# Reviewing an antibody interface with a Streptomyces DUF6968 protein

The site on this DUF6968 domain-containing protein from Streptomyces poses a mixed chemical problem. Nonpolar side chains on its helices and strands lie among acidic loops, arginines and exposed backbone. An antibody Fv has to cover the greasy surface without leaving polar groups buried and unpaired.

Target sequence: MTGGSVVDIQLGEVIAHRDVVADRKDGSSFPVAVRLWAPRRDSDPAGDWVCPCRLDGLGESRVWMIHGIDAVQALQLAFVCLKGQLAAVAEEEGLTFTWLGESGLAPGDVLG

Starting Fv: VH: QVQLQQSGADLVRPGASVKLSCTASGFTLTEYTMHWVKQRPEQGLEWIGRINPEDGITKYAPKFQDKATLTADTSSNTAYLQLSSLTSEDTAVYYCGRYESPTSWGQGTTLTVSS VL: DIVMTQSQKLMSTSVGDRVSITCKASQIAYMLLAWYQQKPGQSPKPLIYLAKVRHTGVPDRFTGSGSGTDFTLTINNVQSDDLADYFCLQFASPRYTFGAGTKLELK

Structure prediction before any mutation:
């Protein structure tokens, strides 16, 4: 699958991303990526702001459309959602993370 | 304005298959994850699964893994739920919803499975 | 899968009361929980997501609280329009699950 699909254009600009390594208890590792797009108004004229965000490498890629009353709230809640998703999978699968050469990191160390 | 318009009520025989539709207006279907939910008469809500219409990737609840198939047609801005090998336990209202915590819901489609 | 338990299937209340509807997750769900309201013959209506964030248009007498495994929807100053079924939904696991629901009625 190539980048540059019509859908990629509609999501707008990636405003933040971070690549880390997920480390399993058995010593194997795999890449995990976090991406956020710029908050934008929902297509509904009376709707909230939406901050698209994505967590890759944990089986399925999926985009989360996080809503907030304004752009700031949507962005803040996108981080809450991403951190929660990362933490839930990390606990279920027994993962820790490596970022910038530092290993044994918890999800909060990855997304702050 | 954002709307999810679902197909009309359906009456089907046991053993048959049915394909329910959910057409989006006021937004582009491929920008959102679409969810499907089942509700049997006077019972609670059951999550069936979700589809990312951009790439067609799906996830199902275990109960529905061999019962339901989710698809999307981006050209018609429509999501579909196909149910196979119908039994009386499939008699329910089926809802489609937008977002990861579905914020917008369709009006529901009543499916009746009767011999 | 994460089992969501709403131990209160039916709650009787009066207009003006404060009620609390609980939802307990079998595994940590962090903040990844939503609350829905449903009236007979209607689609579910979103109330709260990320455990405590009100959806646009939801009155501030509805508040969500909790994190981890124990979650509460509180309705202050109950109105007759609030009489409905209430469901929690977890979206922490890749496979979502609803609680069985709590019916709020007058008495």
């Amino acid at each position: 699958m190539t980048g540059g699909s019509v859908v990629d254009i509609q999501l707008g600009e990636v405003i933040a991303h971070r690549d880390v390594v997920a480390d399993r208890k058995d010593g194997s590792s795999f890449p995990v990526a976090v991406r956020l797009w710029a908050p934008r108004r929902d297509s509904d004229p009376a709707g909230d702001w939406v901050c698209p965000c994505r967590l890759d490498g944990l089986g399925e890629s999926r985009v989360w459309m996080i809503h907030g009353i304004d752009a700031v709230q949507a962005l803040q809640l996108a981080f809450v959602c991403l951190k929660g998703q990362l933490a839930a999978v990390a606990e279920e699968e027994g993962l820790t993370f490596t970022w910038l050469g530092e290993s044994g990191l918890a999800p909060g160390d990855v997304l702050g | 304005q954002v709307q999810l318009q679902q197909s009309g009520a359906d009456l089907v025989r046991p053993g048959a298959s049915v394909k329910l539709s959910c057409t989006a207006s006021g937004f582009t279907l491929t920008e959102y994850t679409m969810h499907w939910v089942k509700q049997r008469p006077e019972q609670g809500l059951e999550w069936i699964g979700r589809i990312n219409p951009e790439d067609g990737i799906t996830k199902y609840a275990p109960k529905f893994q061999d019962k339901a198939t989710l698809t999307a047609d981006t050209s018609s801005n429509t999501a579909y739920l196909q149910l196979s090998s119908l039994t009386s336990e499939d008699t329910a209202v089926y809802y489609c919803g937008r977002y990861e915590s579905p914020t917008s819901w369709g009006q529901g489609t009543t499916l009746t499975v009767s011999s | 899968d994460i089992v969501m338990t709403q131990s209160q299937k039916l709650m009787s209340t009066s207009v003006g009361d404060r009620v609390s509807i609980t939802c307990k997750a079998s595994q940590i769900a962090y903040m990844l929980l939503a609350w829905y309201q449903q009236k007979p013959g209607q689609s579910p209506k979103p109330l709260i997501y990320l455990a405590k964030v009100r959806h646009t248009g939801v009155p501030d007498r509805f508040t969500g609280s909790g994190s981890g495994t124990d979650f509460t929807l509180t309705i202050n100053n109950v109105q007759s329009d609030d009489l409905a079924d209430y469901f929690c939904l977890q979206f922490a696991s890749p496979r979502y699950t609803f609680g069985a629901g709590t019916k709020l009625e007058l008495k």

All structures and binding outcomes here come from computation, not measurement. Numbering is sequential along each chain and follows no antibody scheme. Binder residues are marked VH or VL, and unmarked residues belong to the target. Each trial is compared with the baseline, the best design up to that point.

## 1. VH T30I

VH Thr30, in CDR-H1, only grazes Val7 and Gln10. Isoleucine here is predicted to stabilize the complex and enters the baseline. It too makes little contact with Val7, but VH Glu54 gains hydrogen bonds to the backbone of Val6 and Val7, while VH Glu31 leaves Gln10. The benefit may be indirect, arising from how the neighboring loops settle.

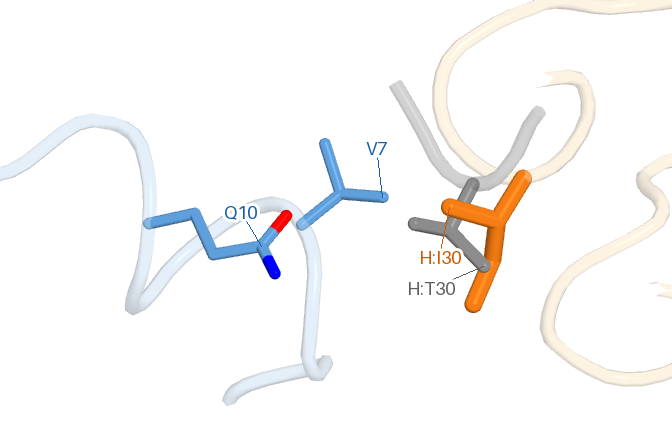
VH T30I beside Val7 and Gln10, with the old side chain gray, the new one orange and target residues blue. The close-ups each come from a single predicted structure, whose polar contacts are dashed; only those that persist from model to model count as bonds in the text.

## 2. VL F91L

VL Phe91, in CDR-L3, hydrogen-bonds through its backbone to Gln85. Leucine is predicted to diminish binding sharply and is dropped. The variant cannot be placed reliably on the target. Since leucine has the same backbone, the ring may be needed to support the loop.

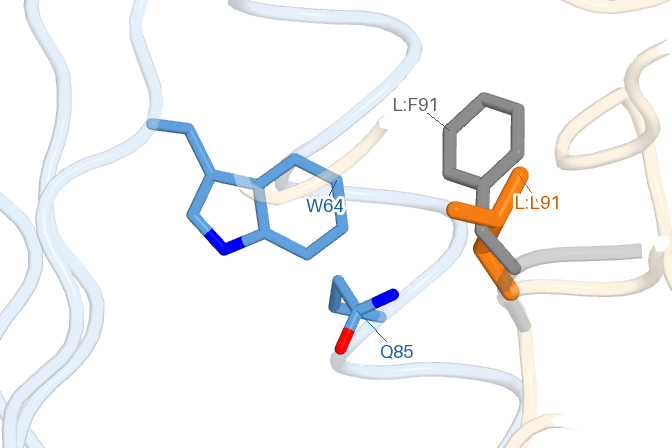
VL F91L with target Trp64 and Gln85.

## 3. VL V53A

This edit trims a CDR-L2 valine that rests against Leu77. The predicted effect is neutral, and the baseline keeps valine. Alanine still reaches Leu77, suggesting that the extra methyl groups add little.

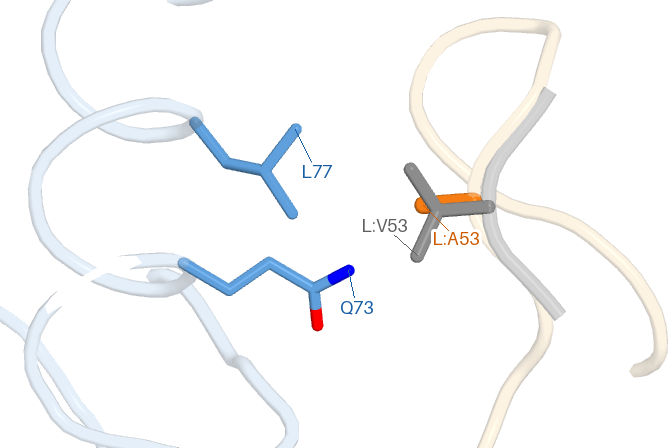
VL V53A with target Gln73 and Leu77.

## 4. VH Y99E

In CDR-H3, VH Tyr99 hydrogen-bonds to Asp42 and lies against Val50 and Met65. Replacing it with glutamate is computed to be favorable, and the edit is carried forward. The glutamate finds no consistent partner in this model, and VH Arg98 loses its salt bridge to Asp42. These contacts do not explain the gain.

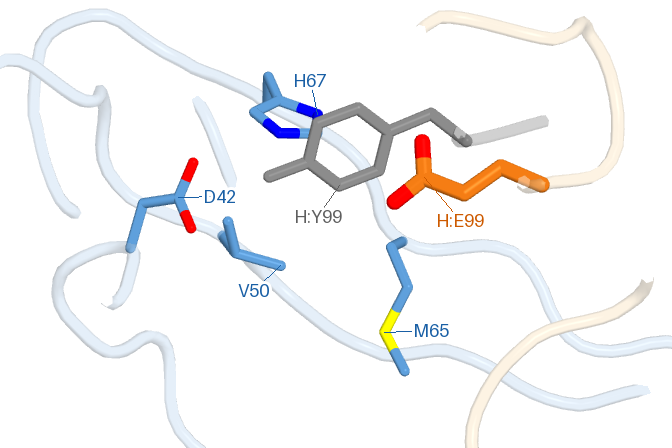
VH Y99E with target Asp42, Val50, Met65 and His67.

## 5. VH E54L

VH Glu54, in CDR-H2, touches Val7 and hydrogen-bonds to Ser5 and the backbone of Val6 and Val7. Leucine is predicted to destabilize the complex, so glutamate stays. The Val7 contact survives and VH Glu31 returns to Gln10, but the hydrogen bonds disappear. This end of the target helix probably needs an acceptor, which a hydrocarbon cannot supply.

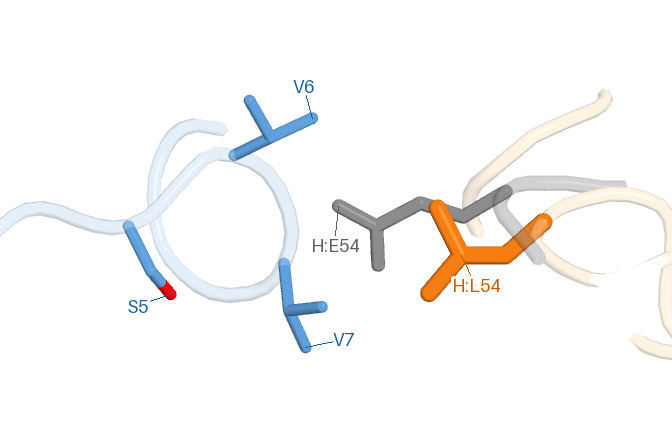
VH E54L with target Ser5, Val6 and Val7.

## 6. VL S93V

VL Ser93, in CDR-L3, makes only glancing contact with Glu92. The predicted effect of valine is negative, and it is set aside. It nestles against Ala88 and Glu92, while VL Tyr30 gains a hydrogen bond to Glu91 and VL Phe91 meets Trp64. The added contacts leave the result unexplained, though displacing water from Glu92 could be costly.

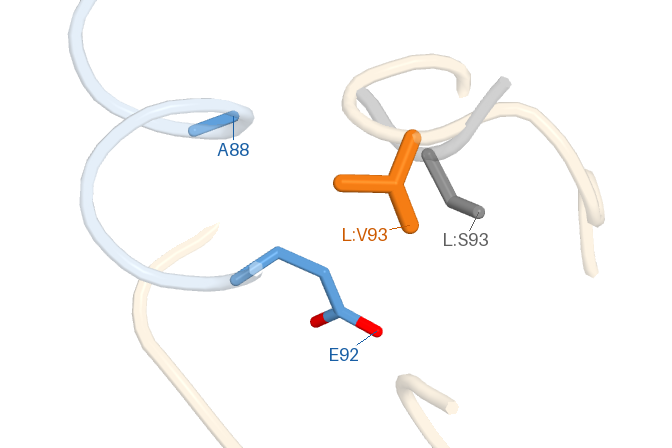
VL S93V with target Ala88 and Glu92.

## 7. VH G26K and VH E100L

VH Gly26 in CDR-H1 brushes Ser43, and VH Glu100 in CDR-H3 lightly touches Trp64. Together the edits are computed to be unfavorable, and neither is kept. The lysine backbone hydrogen-bonds to Ser43, the leucine sits against Trp64 and Ile66, and VL Tyr30 bonds to Glu91. Losing glycine's flexibility or glutamate's charge might outweigh these gains, but the two effects cannot be separated.

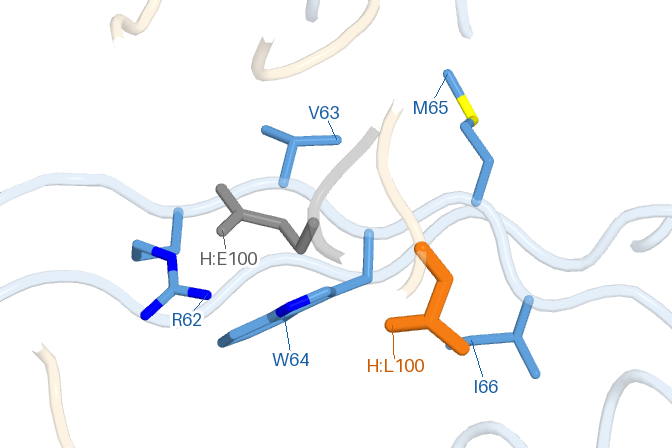
VH E100L with target Arg62, Trp64, Met65 and Ile66.

## 8. VL L32I

VL Leu32, in CDR-L1, fits against Cys81, Gly84 and Gln85 on a target helix. Its isomer is predicted to diminish binding, so leucine remains. Isoleucine misses Gln85. Hydrogen bonds from VL Tyr30 to the Ala87 backbone and from VH Glu54 to the Val7 backbone also go, although VL Tyr30 gains one to Glu91. Branching nearer the main chain probably spoils the fit.

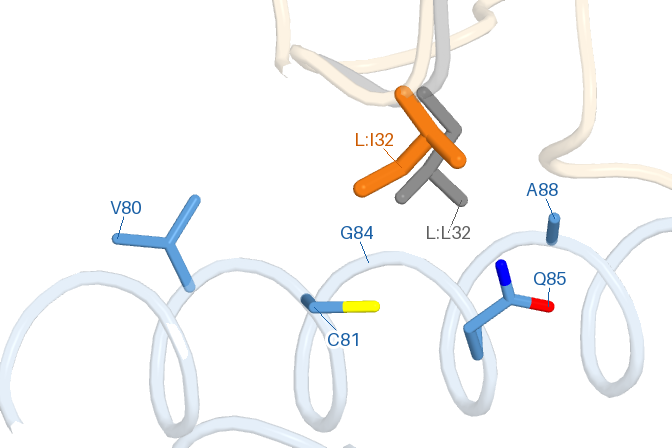
VL L32I with target Cys81, Gly84 and Gln85.

## 9. VH E54Y

Tyrosine replaces the glutamate that hydrogen-bonds to Ser5 and the backbone of Val6 and Val7. The predicted effect is strongly negative, and the baseline stands. The ring touches Val7 but makes none of those bonds, and VH Ile30 loses Val7. New contacts elsewhere with Leu11, Glu60 and Glu91 do not compensate. Bulk may compound the loss of polar pairing.

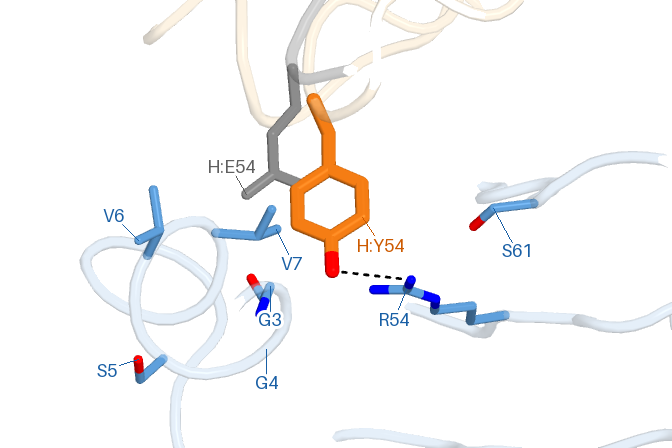
VH E54Y with target Gly3 through Val7, Arg54 and Ser61.

## 10. VH D55N

VH Asp55, in CDR-H2, is just within reach of Ser61. Its neutral counterpart, asparagine, is computed to be unfavorable and is not adopted. The amide has no lasting target contact, while VH Glu100 gains a hydrogen bond to the His67 backbone. The contacts offer no clear cause.

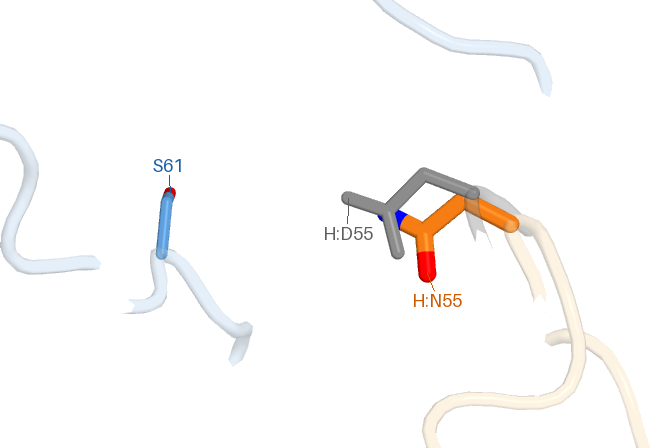
VH D55N with target Ser61.

## 11. VL V53A

The valine against Leu77 is shortened again, now in a baseline containing VH Y99E. This time alanine is predicted to boost binding and is retained. It still touches Leu77, while VH Glu31 gains contact with Met65 and VH Glu54 loses its bond to the Val6 backbone. No local explanation is evident. The difference from trial 3 may reflect the changed background or variation between predictions.

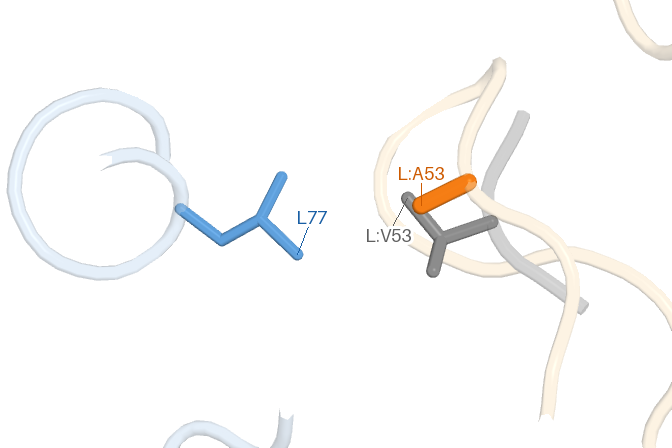
VL V53A with target Leu77.

## 12. VH R50Y and VL Y96F

VH Arg50, in CDR-H2, forms a salt bridge with Glu60 but lies against the like-charged Arg62, to which VL Tyr96 in CDR-L3 hydrogen-bonds. The paired edits are predicted to destabilize the complex, and both are discarded.

VH Tyr50 hydrogen-bonds to Glu60 and still meets Arg62, whereas VL Phe96 only skims Arg62 and Trp64. VH Glu99 loses a salt bridge to Arg62 and a hydrogen bond to Trp64, both present in the current baseline. Disruption of this polar network probably outweighs any relief of repulsion, though neither edit can be blamed alone.

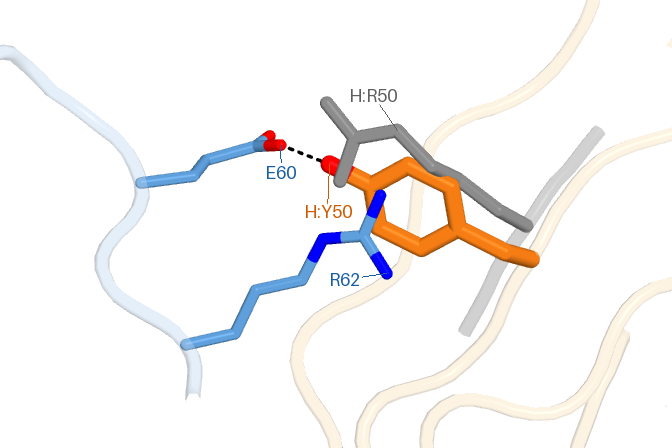
VH R50Y with target Glu60 and Arg62.

## 13. VL Y30T

VL Tyr30, in CDR-L1, covers Gly84, Ala87 and Ala88 and hydrogen-bonds to the Ala87 backbone. With threonine the predicted effect is negative, so tyrosine stays. Threonine keeps both alanine contacts and bonds to the Gly84 backbone instead, while VL Ile28 meets Glu91. A broad ring likely covers these small helix residues better.

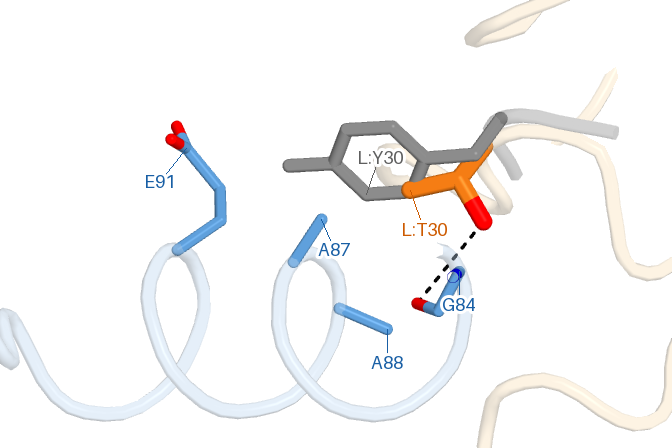
VL Y30T with target Gly84, Ala87, Ala88 and Glu91.

## 14. VH E54D

VH Glu54 now hydrogen-bonds to Ser5 and the Val7 backbone, and aspartate offers the same charge on a shorter arm. The edit is predicted to diminish binding and is left out. Aspartate touches Val7 but makes neither bond, and VH Glu99 loses its bond to Trp64. Charge alone appears insufficient without the reach.

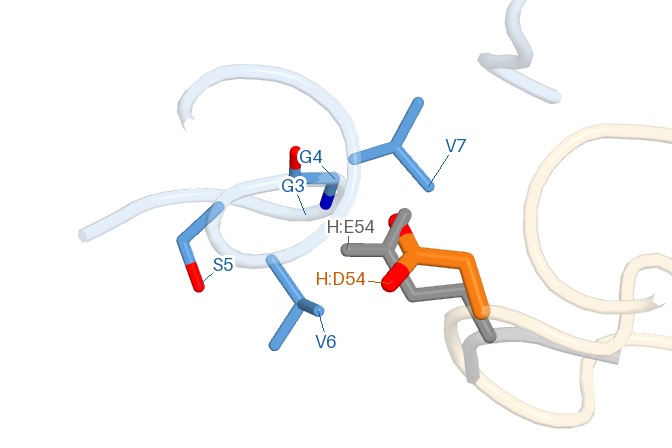
VH E54D with target Gly3 through Val7.

## 15. VH E54F

Phenylalanine takes the place of the same glutamate, beside Ser5 and Val7. This substitution is computed to be unfavorable, leaving the baseline unchanged. The ring contacts Val7 without hydrogen bonding, VH Ile30 loses Val7, and VH Glu99 loses its bond to Trp64. All four replacements keep the Val7 contact, which points to the missing hydrogen bonds as their shared cost.

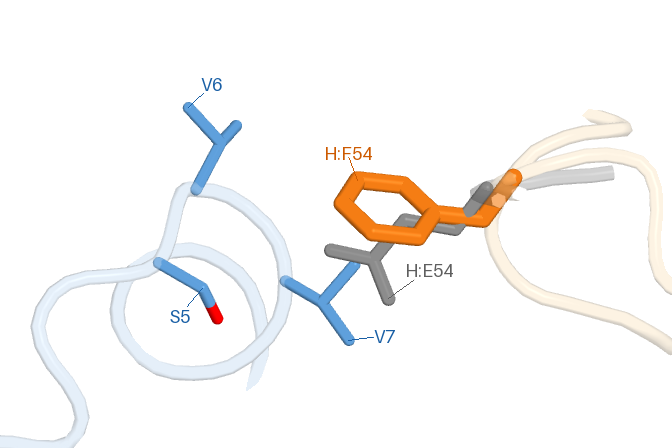
VH E54F with target Ser5, Val6 and Val7.

## 16. VL L32Y

A larger ring replaces the leucine lying against Cys81, Gly84 and Gln85. Tyrosine is predicted to destabilize the complex and is not kept. It touches Cys81 and Gly84 and hydrogen-bonds to the backbone of Cys81 and Gln85. Across the interface, VH Glu100 gains contacts, while VH Glu31, VH Arg50 and VH Glu99 lose interactions with Met65, Arg62 and Trp64, respectively. The extra bulk may shift how the whole Fv sits.

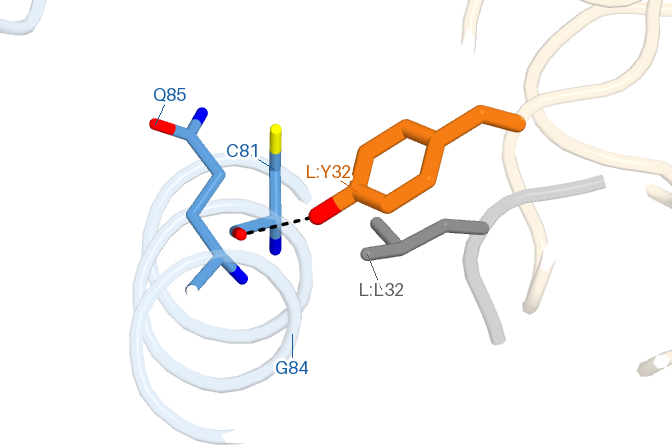
VL L32Y with target Cys81, Gly84 and Gln85.

## 17. VH E31L and VL A29V

VH Glu31, in CDR-H1, forms a salt bridge with Arg40 and touches Met65, while VL Ala29 in CDR-L1 has no regular target partner. The combination is predicted to boost binding, and both edits are kept. Leucine gives up the salt bridge and spans Val7, Gln10 and Met65, while valine still makes no consistent contact. Wider nonpolar coverage is a plausible cause, but an indirect contribution from VL A29V cannot be excluded.

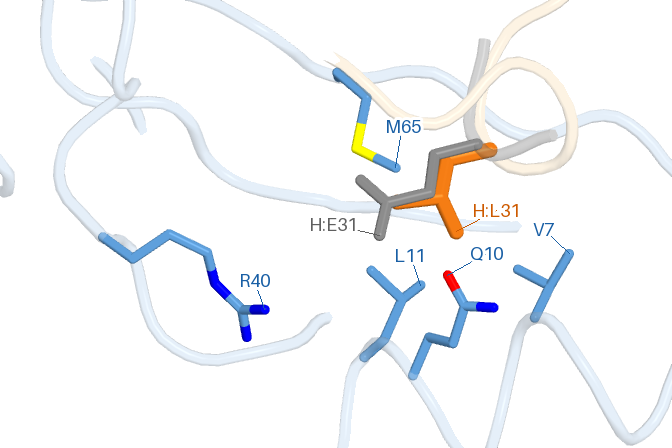
VH E31L with target Val7, Gln10, Leu11, Arg40 and Met65.

## The resulting design

The best design comes from trial 17 and carries VH T30I, E31L and Y99E with VL A29V and V53A. Together they are predicted to stabilize the complex greatly relative to the start, and the interface is modelled with confidence.

Final Fv: VH: QVQLQQSGADLVRPGASVKLSCTASGFTLILYTMHWVKQRPEQGLEWIGRINPEDGITKYAPKFQDKATLTADTSSNTAYLQLSSLTSEDTAVYYCGREESPTSWGQGTTLTVSS VL: DIVMTQSQKLMSTSVGDRVSITCKASQIVYMLLAWYQQKPGQSPKPLIYLAKARHTGVPDRFTGSGSGTDFTLTINNVQSDDLADYFCLQFASPRYTFGAGTKLELK

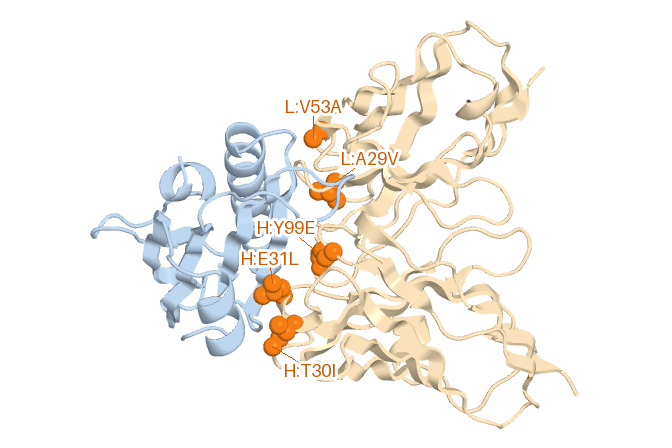
The final complex, with the target pale blue, the binder pale orange and side chains that differ from the start as orange spheres.

## What this target wants from a binder

At the target's N-terminal helix, the predictions favor glutamate at VH 54, long enough to hydrogen-bond to the Val7 backbone and, in the final model, to pair with the target's Arg54. Nearby they favor aliphatic side chains at VH 30 and VH 31, although the latter is tested only together with VL A29V.

Around the strands, they favor a polar network: VH Arg50 with Glu60, and VH Glu99 and VL Tyr96 with Arg62. Along the helix spanning Leu77 to Ala88, shape seems to matter most, with tyrosine at VL 30, leucine at VL 32 and phenylalanine at VL 91 preferred, and alanine sufficient at VL 53.

The predictions argue most strongly against leucine at VL 91 and tyrosine at VH 54. They also discourage shorter or nonpolar side chains at VH 54, reshaping VL Leu32, neutralizing VH Asp55, and placing valine at VL 93, where added contact does not translate into better predicted binding.